# Fitting a helical minibinder to prefoldin subunit alpha

The starting design is a 67-residue minibinder that lays its first helix against the helices of prefoldin subunit alpha from a Candidatus Pacearchaeota archaeon.

Target: MDEKEQELLFKLSAYEQQINHLGEQAQAVEKGVNELSSLTESLNDLVKSEGKEIFAPLGRGIFIKSKVLSEDLLVDVGGKNLVKKNIPQTQEMIKEQIEKLEEIKNEIDLAIDKTSKEVEKVISNAKEETN

Starting design: SSDDEESDKIQVKILKINLLIIKGLLKFRGDKEAVEKVEESLESATPDNAERKYDEASDYLRKLVAQ

Structure prediction before any mutation:
Amino acid sequence: MDEKEQELLFKLSAYEQQINHLGEQAQAVEKGVNELSSLTESLNDLVKSEGKEIFAPLGRGIFIKSKVLSEDLLVDVGGKNLVKKNIPQTQEMIKEQIEKLEEIKNEIDLAIDKTSKEVEKVISNAKEETN
Amino acid sequence: SSDDEESDKIQVKILKINLLIIKGLLKFRGDKEAVEKVEESLESATPDNAERKYDEASDYLRKLVAQ
């Protein structure tokens, strides 16, 4: 109704969207870290598994009985470029990916803190303009 | 455990900023009862209740915008 109130509402709504998007990005990064951490732990189960029988996943909860022929892995390193790596090399690659995701999480946290300060300033300035 | 603690801190920060935004709008309109409820939510916010308190605060914002 009031033009000043409408301007304040639009500003704060934009900040709300920005903050919520930062929160969603942080949750996605945390999920990625958790998935990579679980994968690293699962790779430990393959150590000394050559010759053992396993149930290999085909997808959607379907498994096929298989025998492990080698501990060497075929790893997609981006763009469907498949590279042969052993278990320790694959775990080191995953560790580097986790470190990068944790750096991104820290950047998101800093952006949240900066945005919080901007919101506080907008609210403080609006109070000074009211009677 | 450490990673869970960091994620919980970020979620609570997001909730608190959204509550501060809503409180600012409610103060501008002079709705003292709603301001008090949001201040109670700010003081009692925890990782366990953050989603529920965010939903409650979003309901207040939706009603405020519809007026």

The binder's Ile14, Ile17, Ile21 and Leu25 form a nonpolar stripe along the target, with Asn18 hydrogen bonding to target Asn20 beside it. Salt bridges flank the stripe, from binder Lys13 to target Asp109 and Asp113 and from binder Arg29 to target Glu5.

Every structure here is computed, and every statement about binding rests on a prediction of the interface rather than a measurement. Each round modifies the best design so far, called the parent.

## Round 1: I14Y

Binder Ile14 sits against target Ile19, Gly23 and Ile112. With tyrosine there, the design is predicted to bind more weakly and has no reliable pose. A glycine lets a neighboring helix approach closely, so the space may be too shallow for a ring.

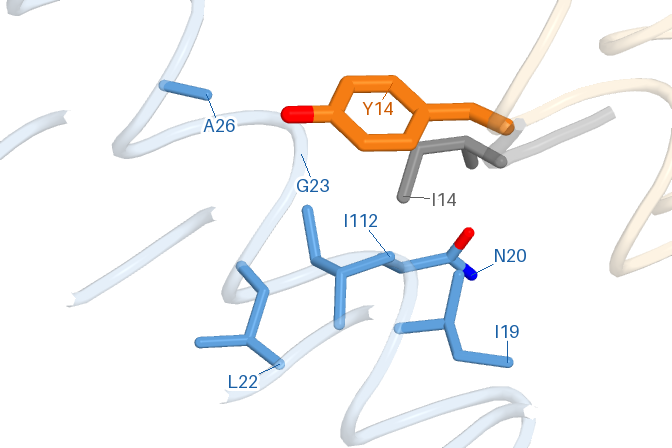
I14Y near target Ile19, Gly23 and Ile112, with the old side chain gray, the new one orange and target residues blue. Throughout, dashed lines are the polar contacts of just the one model drawn; the text follows the consensus of the predictions, so the two can differ.

## Round 2: R29L

Binder Arg29 lies against target Glu5 and forms a salt bridge with it. Leucine comes out behind in the prediction, and the binder's placement becomes uncertain. The likely cost is leaving a carboxylate without its positive partner.

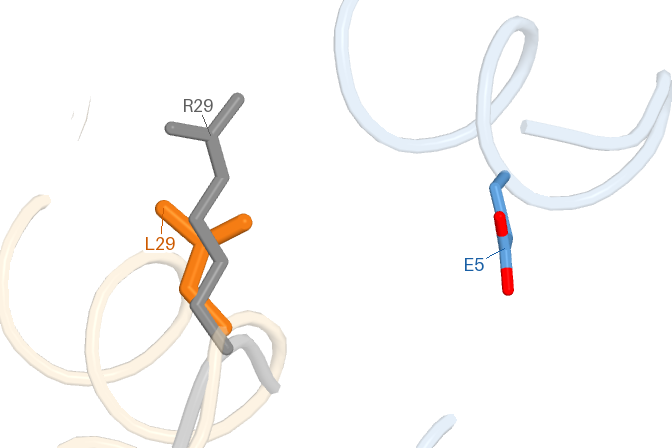
R29L beside target Glu5.

## Round 3: K13M

Binder Lys13 reaches both Asp109 and Asp113 on the target while resting on Ile112. Methionine is computed to be unfavorable, with no dependable pose. It resembles lysine in length and flexibility, which suggests that the missing charge matters.

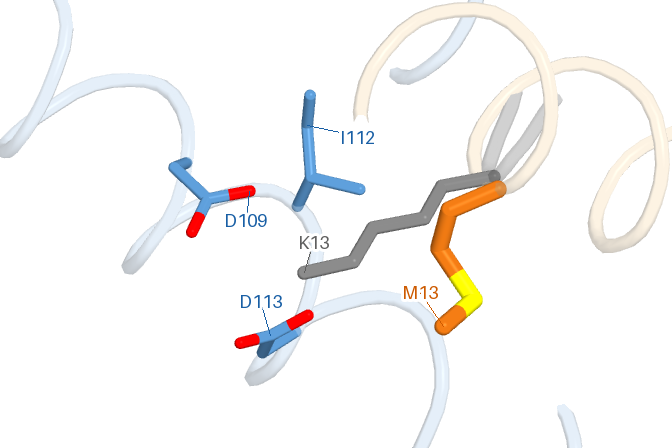
K13M, overlaid on the parent's pose, with target Asp109, Ile112 and Asp113.

## Round 4: K13F

Phenylalanine now takes the place of the lysine spanning the two target aspartates. This variant is a far poorer predicted binder and cannot be placed with confidence. A rigid, nonpolar ring probably suits that acidic surface badly.

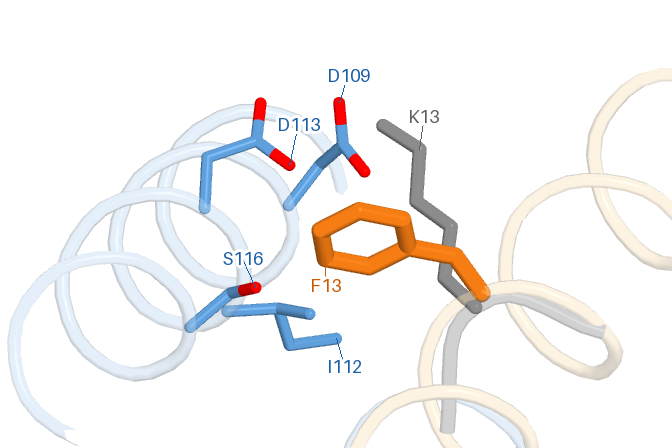
K13F, overlaid on the parent's pose, with target Asp109, Ile112, Asp113 and Ser116.

## Round 5: K13H

The same salt-bridging lysine becomes histidine. The replacement is predicted to weaken binding, and the pose is unresolved. Histidine is polar, but shorter and mostly uncharged at neutral pH, so it is unlikely to engage both aspartates.

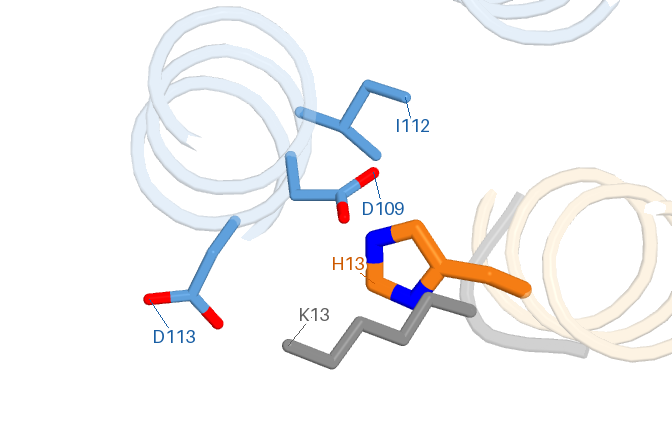
K13H near target Asp109, Ile112 and Asp113.

## Round 6: I14Y + F28I

Tyrosine at binder position 14, over target Ile19, Gly23 and Ile112, is paired with a replacement of Phe28, which touches target Glu5, Leu8 and Thr130. The pair comes out behind in the prediction, without a trustworthy pose. I14Y was unfavorable alone, so this says little about F28I.

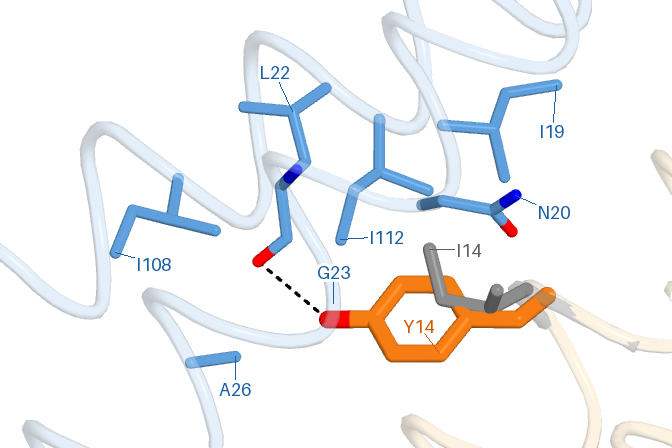
I14Y among target Ile19, Gly23, Ile108 and Ile112.

## Round 7: E6I + R29Y

Binder Glu6 only grazes target Lys105, while Arg29 pairs with target Glu5. Together the replacements are computed to be unfavorable, and no clear binding mode emerges. Losing the arginine's charge would fit round 2, though E6I could also contribute.

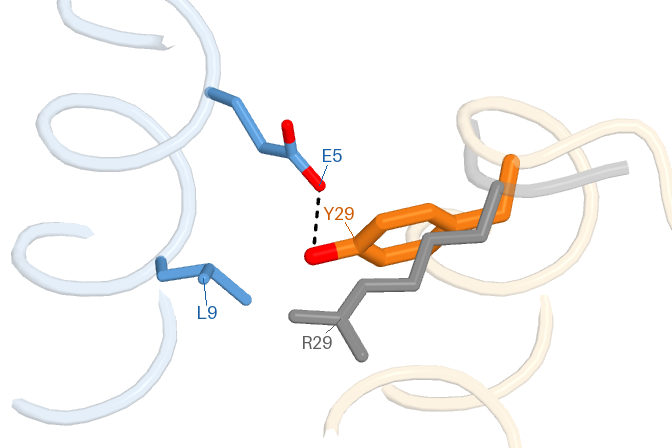
R29Y near target Glu5 and Leu9.

## Round 8: I10V + I17Y

Binder Ile10 leans on target Lys105 and Asp109, and Ile17 on target Ile19 and Ser116. The double variant is predicted to bind more weakly, with its position in doubt. Tyrosine may crowd the middle of the interface or valine may fall short; the two effects cannot be separated.

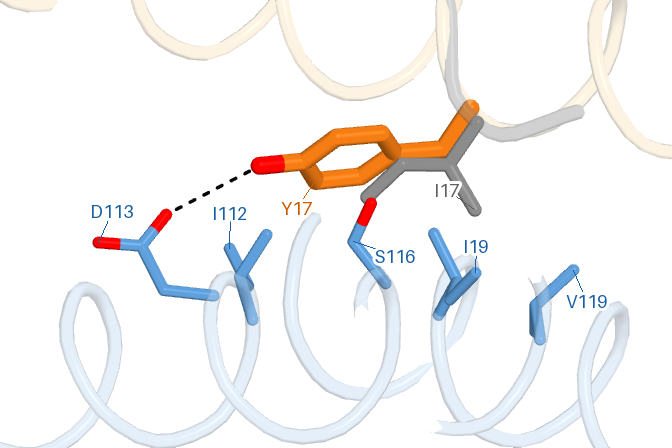
I17Y near target Ile19, Ile112, Ser116 and Val119.

## Round 9: I10L + L20N

Binder Ile10, against target Lys105 and Asp109, changes along with Leu20, which just brushes target Glu120 and Ile123. The result is a poorer predicted binder with no settled pose. Either the altered branching at position 10 or the lost nonpolar surface at 20 could be responsible.

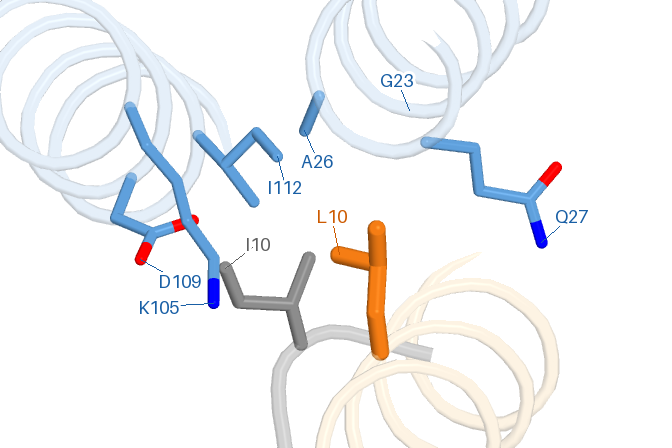
I10L near target Gly23, Lys105, Asp109 and Ile112.

## Round 10: L25Y

Binder Leu25 rests on target Leu9 and Leu12. Tyrosine is predicted to bind far more tightly, and this design becomes the parent.

The ring keeps the same two partners. Elsewhere, binder Phe28 gains target Leu9 and binder Ile17 gains target Ile112, while binder Ile10 loses target Asp109. A broad ring may cover the leucine patch better and seat the helix slightly differently.

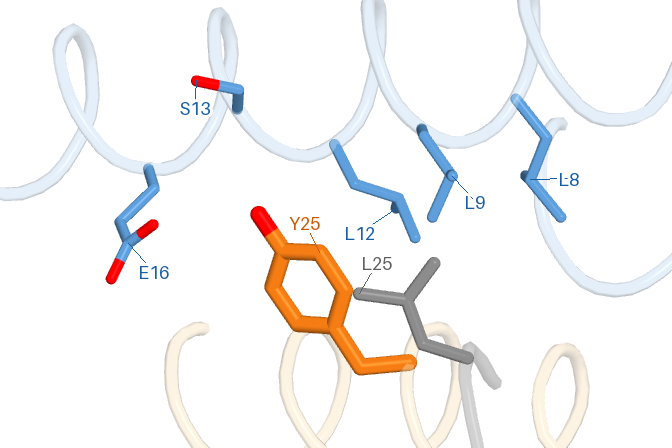
L25Y with target Leu8, Leu9, Leu12, Ser13 and Glu16.

## Round 11: E6L + K27N

In the new parent, binder Glu6 forms a salt bridge with target Lys105, though it also lies near the like-charged Glu102. Binder Lys27 hydrogen bonds to the backbone of target Ile123 and lies along Lys127. Replacing both is computed to be strongly unfavorable and leaves no credible pose. Either end of the helix could have lost a useful contact.

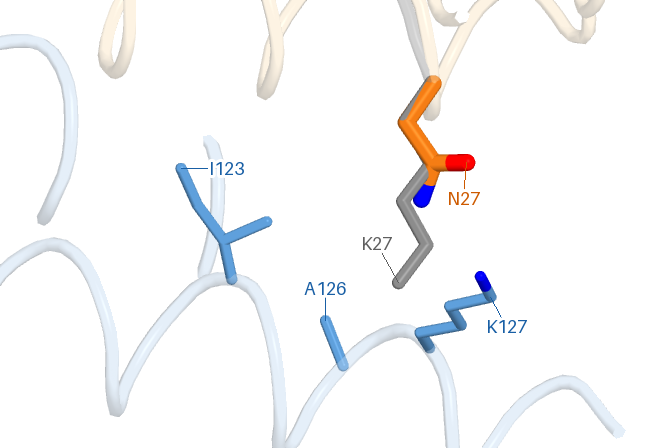
K27N, overlaid on the parent's pose, with target Ile123, Ala126 and Lys127.

## Round 12: K13I

Binder Lys13 still joins target Asp109 and Asp113 above Ile112. Isoleucine comes out far behind in the prediction, and the complex is poorly defined. Nonpolar contact with Ile112 apparently cannot stand in for the salt bridges.

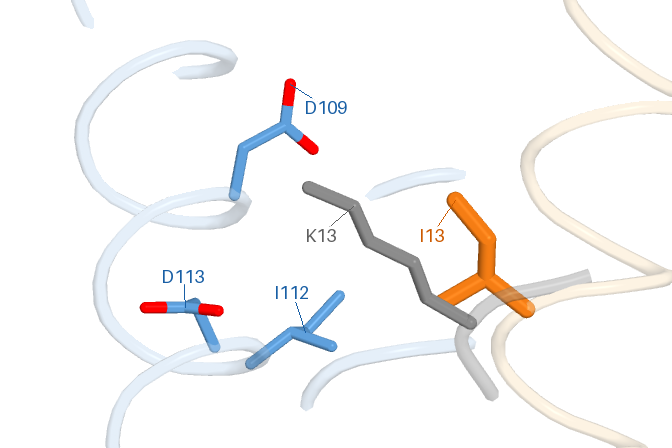
K13I near target Asp109, Ile112 and Asp113.

## Round 13: Y25F

This replacement removes only the hydroxyl from binder Tyr25, which covers target Leu9 and Leu12. It is predicted to weaken binding. Phenylalanine touches both leucines too, so the contacts do not explain the difference. The hydroxyl seems to help, although no hydrogen bond to the target is identified.

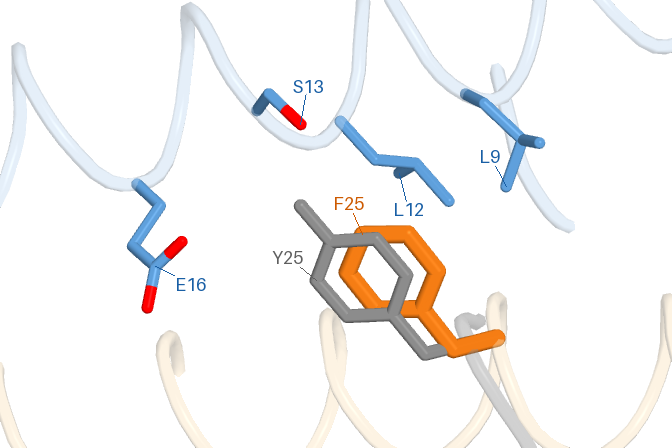
Y25F with target Leu9, Leu12, Ser13 and Glu16.

## Round 14: K27I + D48E

Binder Lys27 contacts target Lys127 and the backbone of Ile123, whereas Asp48 sits in a loop with no consistent target contact. The combination comes out ahead in the prediction, and both replacements pass into the parent.

Ile27 lies against target Ala126, Lys127 and Thr130, and Glu48 still has no steady partner. Binder Lys23 now meets target Ile123, near the like-charged Lys127; binder Ile10 regains target Asp109, and binder Ile17 loses target Ile112. Trading a positive charge beside Lys127 for nonpolar contact is a plausible benefit, but neither replacement is tested alone.

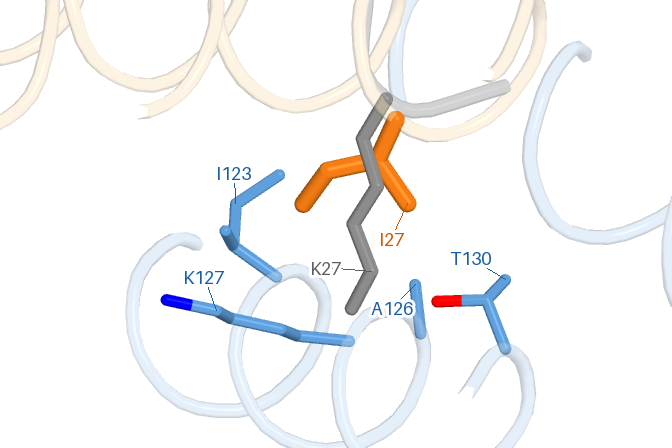
K27I with target Ile123, Ala126, Lys127 and Thr130.

## Round 15: I14Y

Tyrosine is tried at binder position 14 in the updated parent, where isoleucine still meets target Ile19, Gly23 and Ile112. It is predicted to bind much more weakly, with no convincing pose. The changes elsewhere appear not to have made room for a ring.

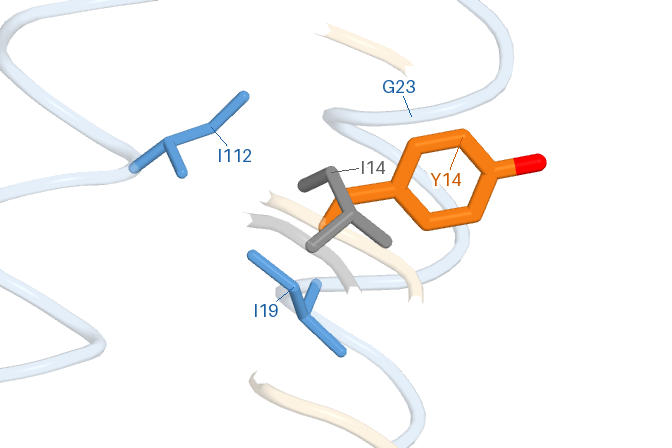
I14Y beside target Ile19, Gly23 and Ile112.

## Round 16: K13R

Arginine preserves the charge that binder Lys13 presents to target Asp109 and Asp113. The variant is a far poorer predicted binder.

Arg13 retains Asp109 and Ile112 but loses the bridge to Asp113. Binder Ile10 comes away from target Lys105 and Asp109, while binder Leu20 gains target Glu120 and Ile123, and binder Phe28 gains target Leu8. The site seems to need lysine's geometry as well as its charge, since the larger guanidinium group serves only one aspartate.

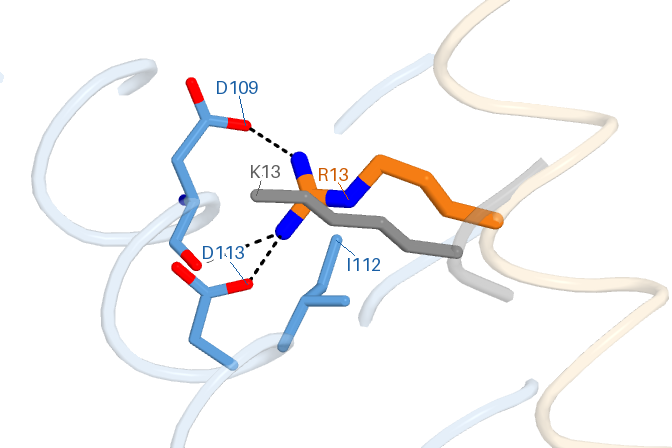
K13R with target Asp109, Ile112 and Asp113.

## Round 17: I17T

Binder Ile17 sits between target Ile19 and Ser116. Threonine is predicted to strengthen binding and is carried forward.

It keeps both partners. Binder Ile21 picks up target Val119, while binder Leu20 leaves Val119 and gains target Glu120. A smaller branched side chain may let the helix settle more comfortably, and its hydroxyl may suit the nearby serine, though no hydrogen bond is evident.

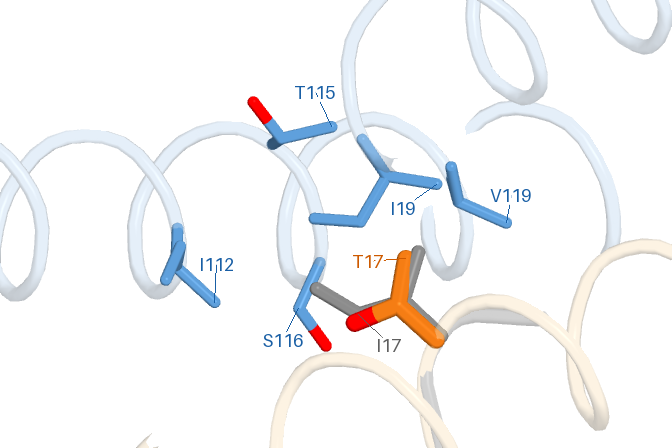
I17T with target Ile19, Ile112, Thr115, Ser116 and Val119.

## The resulting design

The best design overall carries I17T + L25Y + K27I + D48E. It is predicted to bind far more tightly than the start, with a confidently modelled interface.

Final design: SSDDEESDKIQVKILKTNLLIIKGYLIFRGDKEAVEKVEESLESATPENAERKYDEASDYLRKLVAQ

In this model, binder Glu39 on the second helix forms a salt bridge with target Lys127. Ile27 and Arg29 no longer appear among the clear contacts, so their roles are less certain.

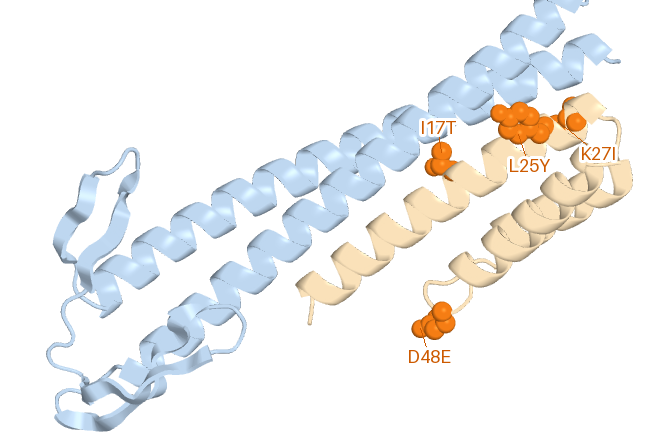
The final complex, with the target pale blue, the binder pale orange and side chains that differ from the start as orange spheres.

## What this target wants

The predictions favor a helix with lysine at binder position 13, bridging target Asp109 and Asp113. Neutral replacements and arginine all fare worse. Next door, position 14 suits a compact aliphatic residue such as isoleucine over target Ile19, Gly23 and Ile112, and tyrosine is best avoided there.

At binder position 17, threonine is preferred to isoleucine between target Ile19 and Ser116. The favored place for a large ring is position 25, where tyrosine on target Leu9 and Leu12 outdoes both leucine and phenylalanine in the predictions.

Binder Ile10, Leu20, Ile21 and Phe28 supply the remaining packing, and Asn18 keeps its hydrogen bond to target Asn20, though none is tested alone. At the edge, the predictions favor arginine over leucine at binder position 29 in the starting design, and isoleucine at 27 when accompanied by Glu48.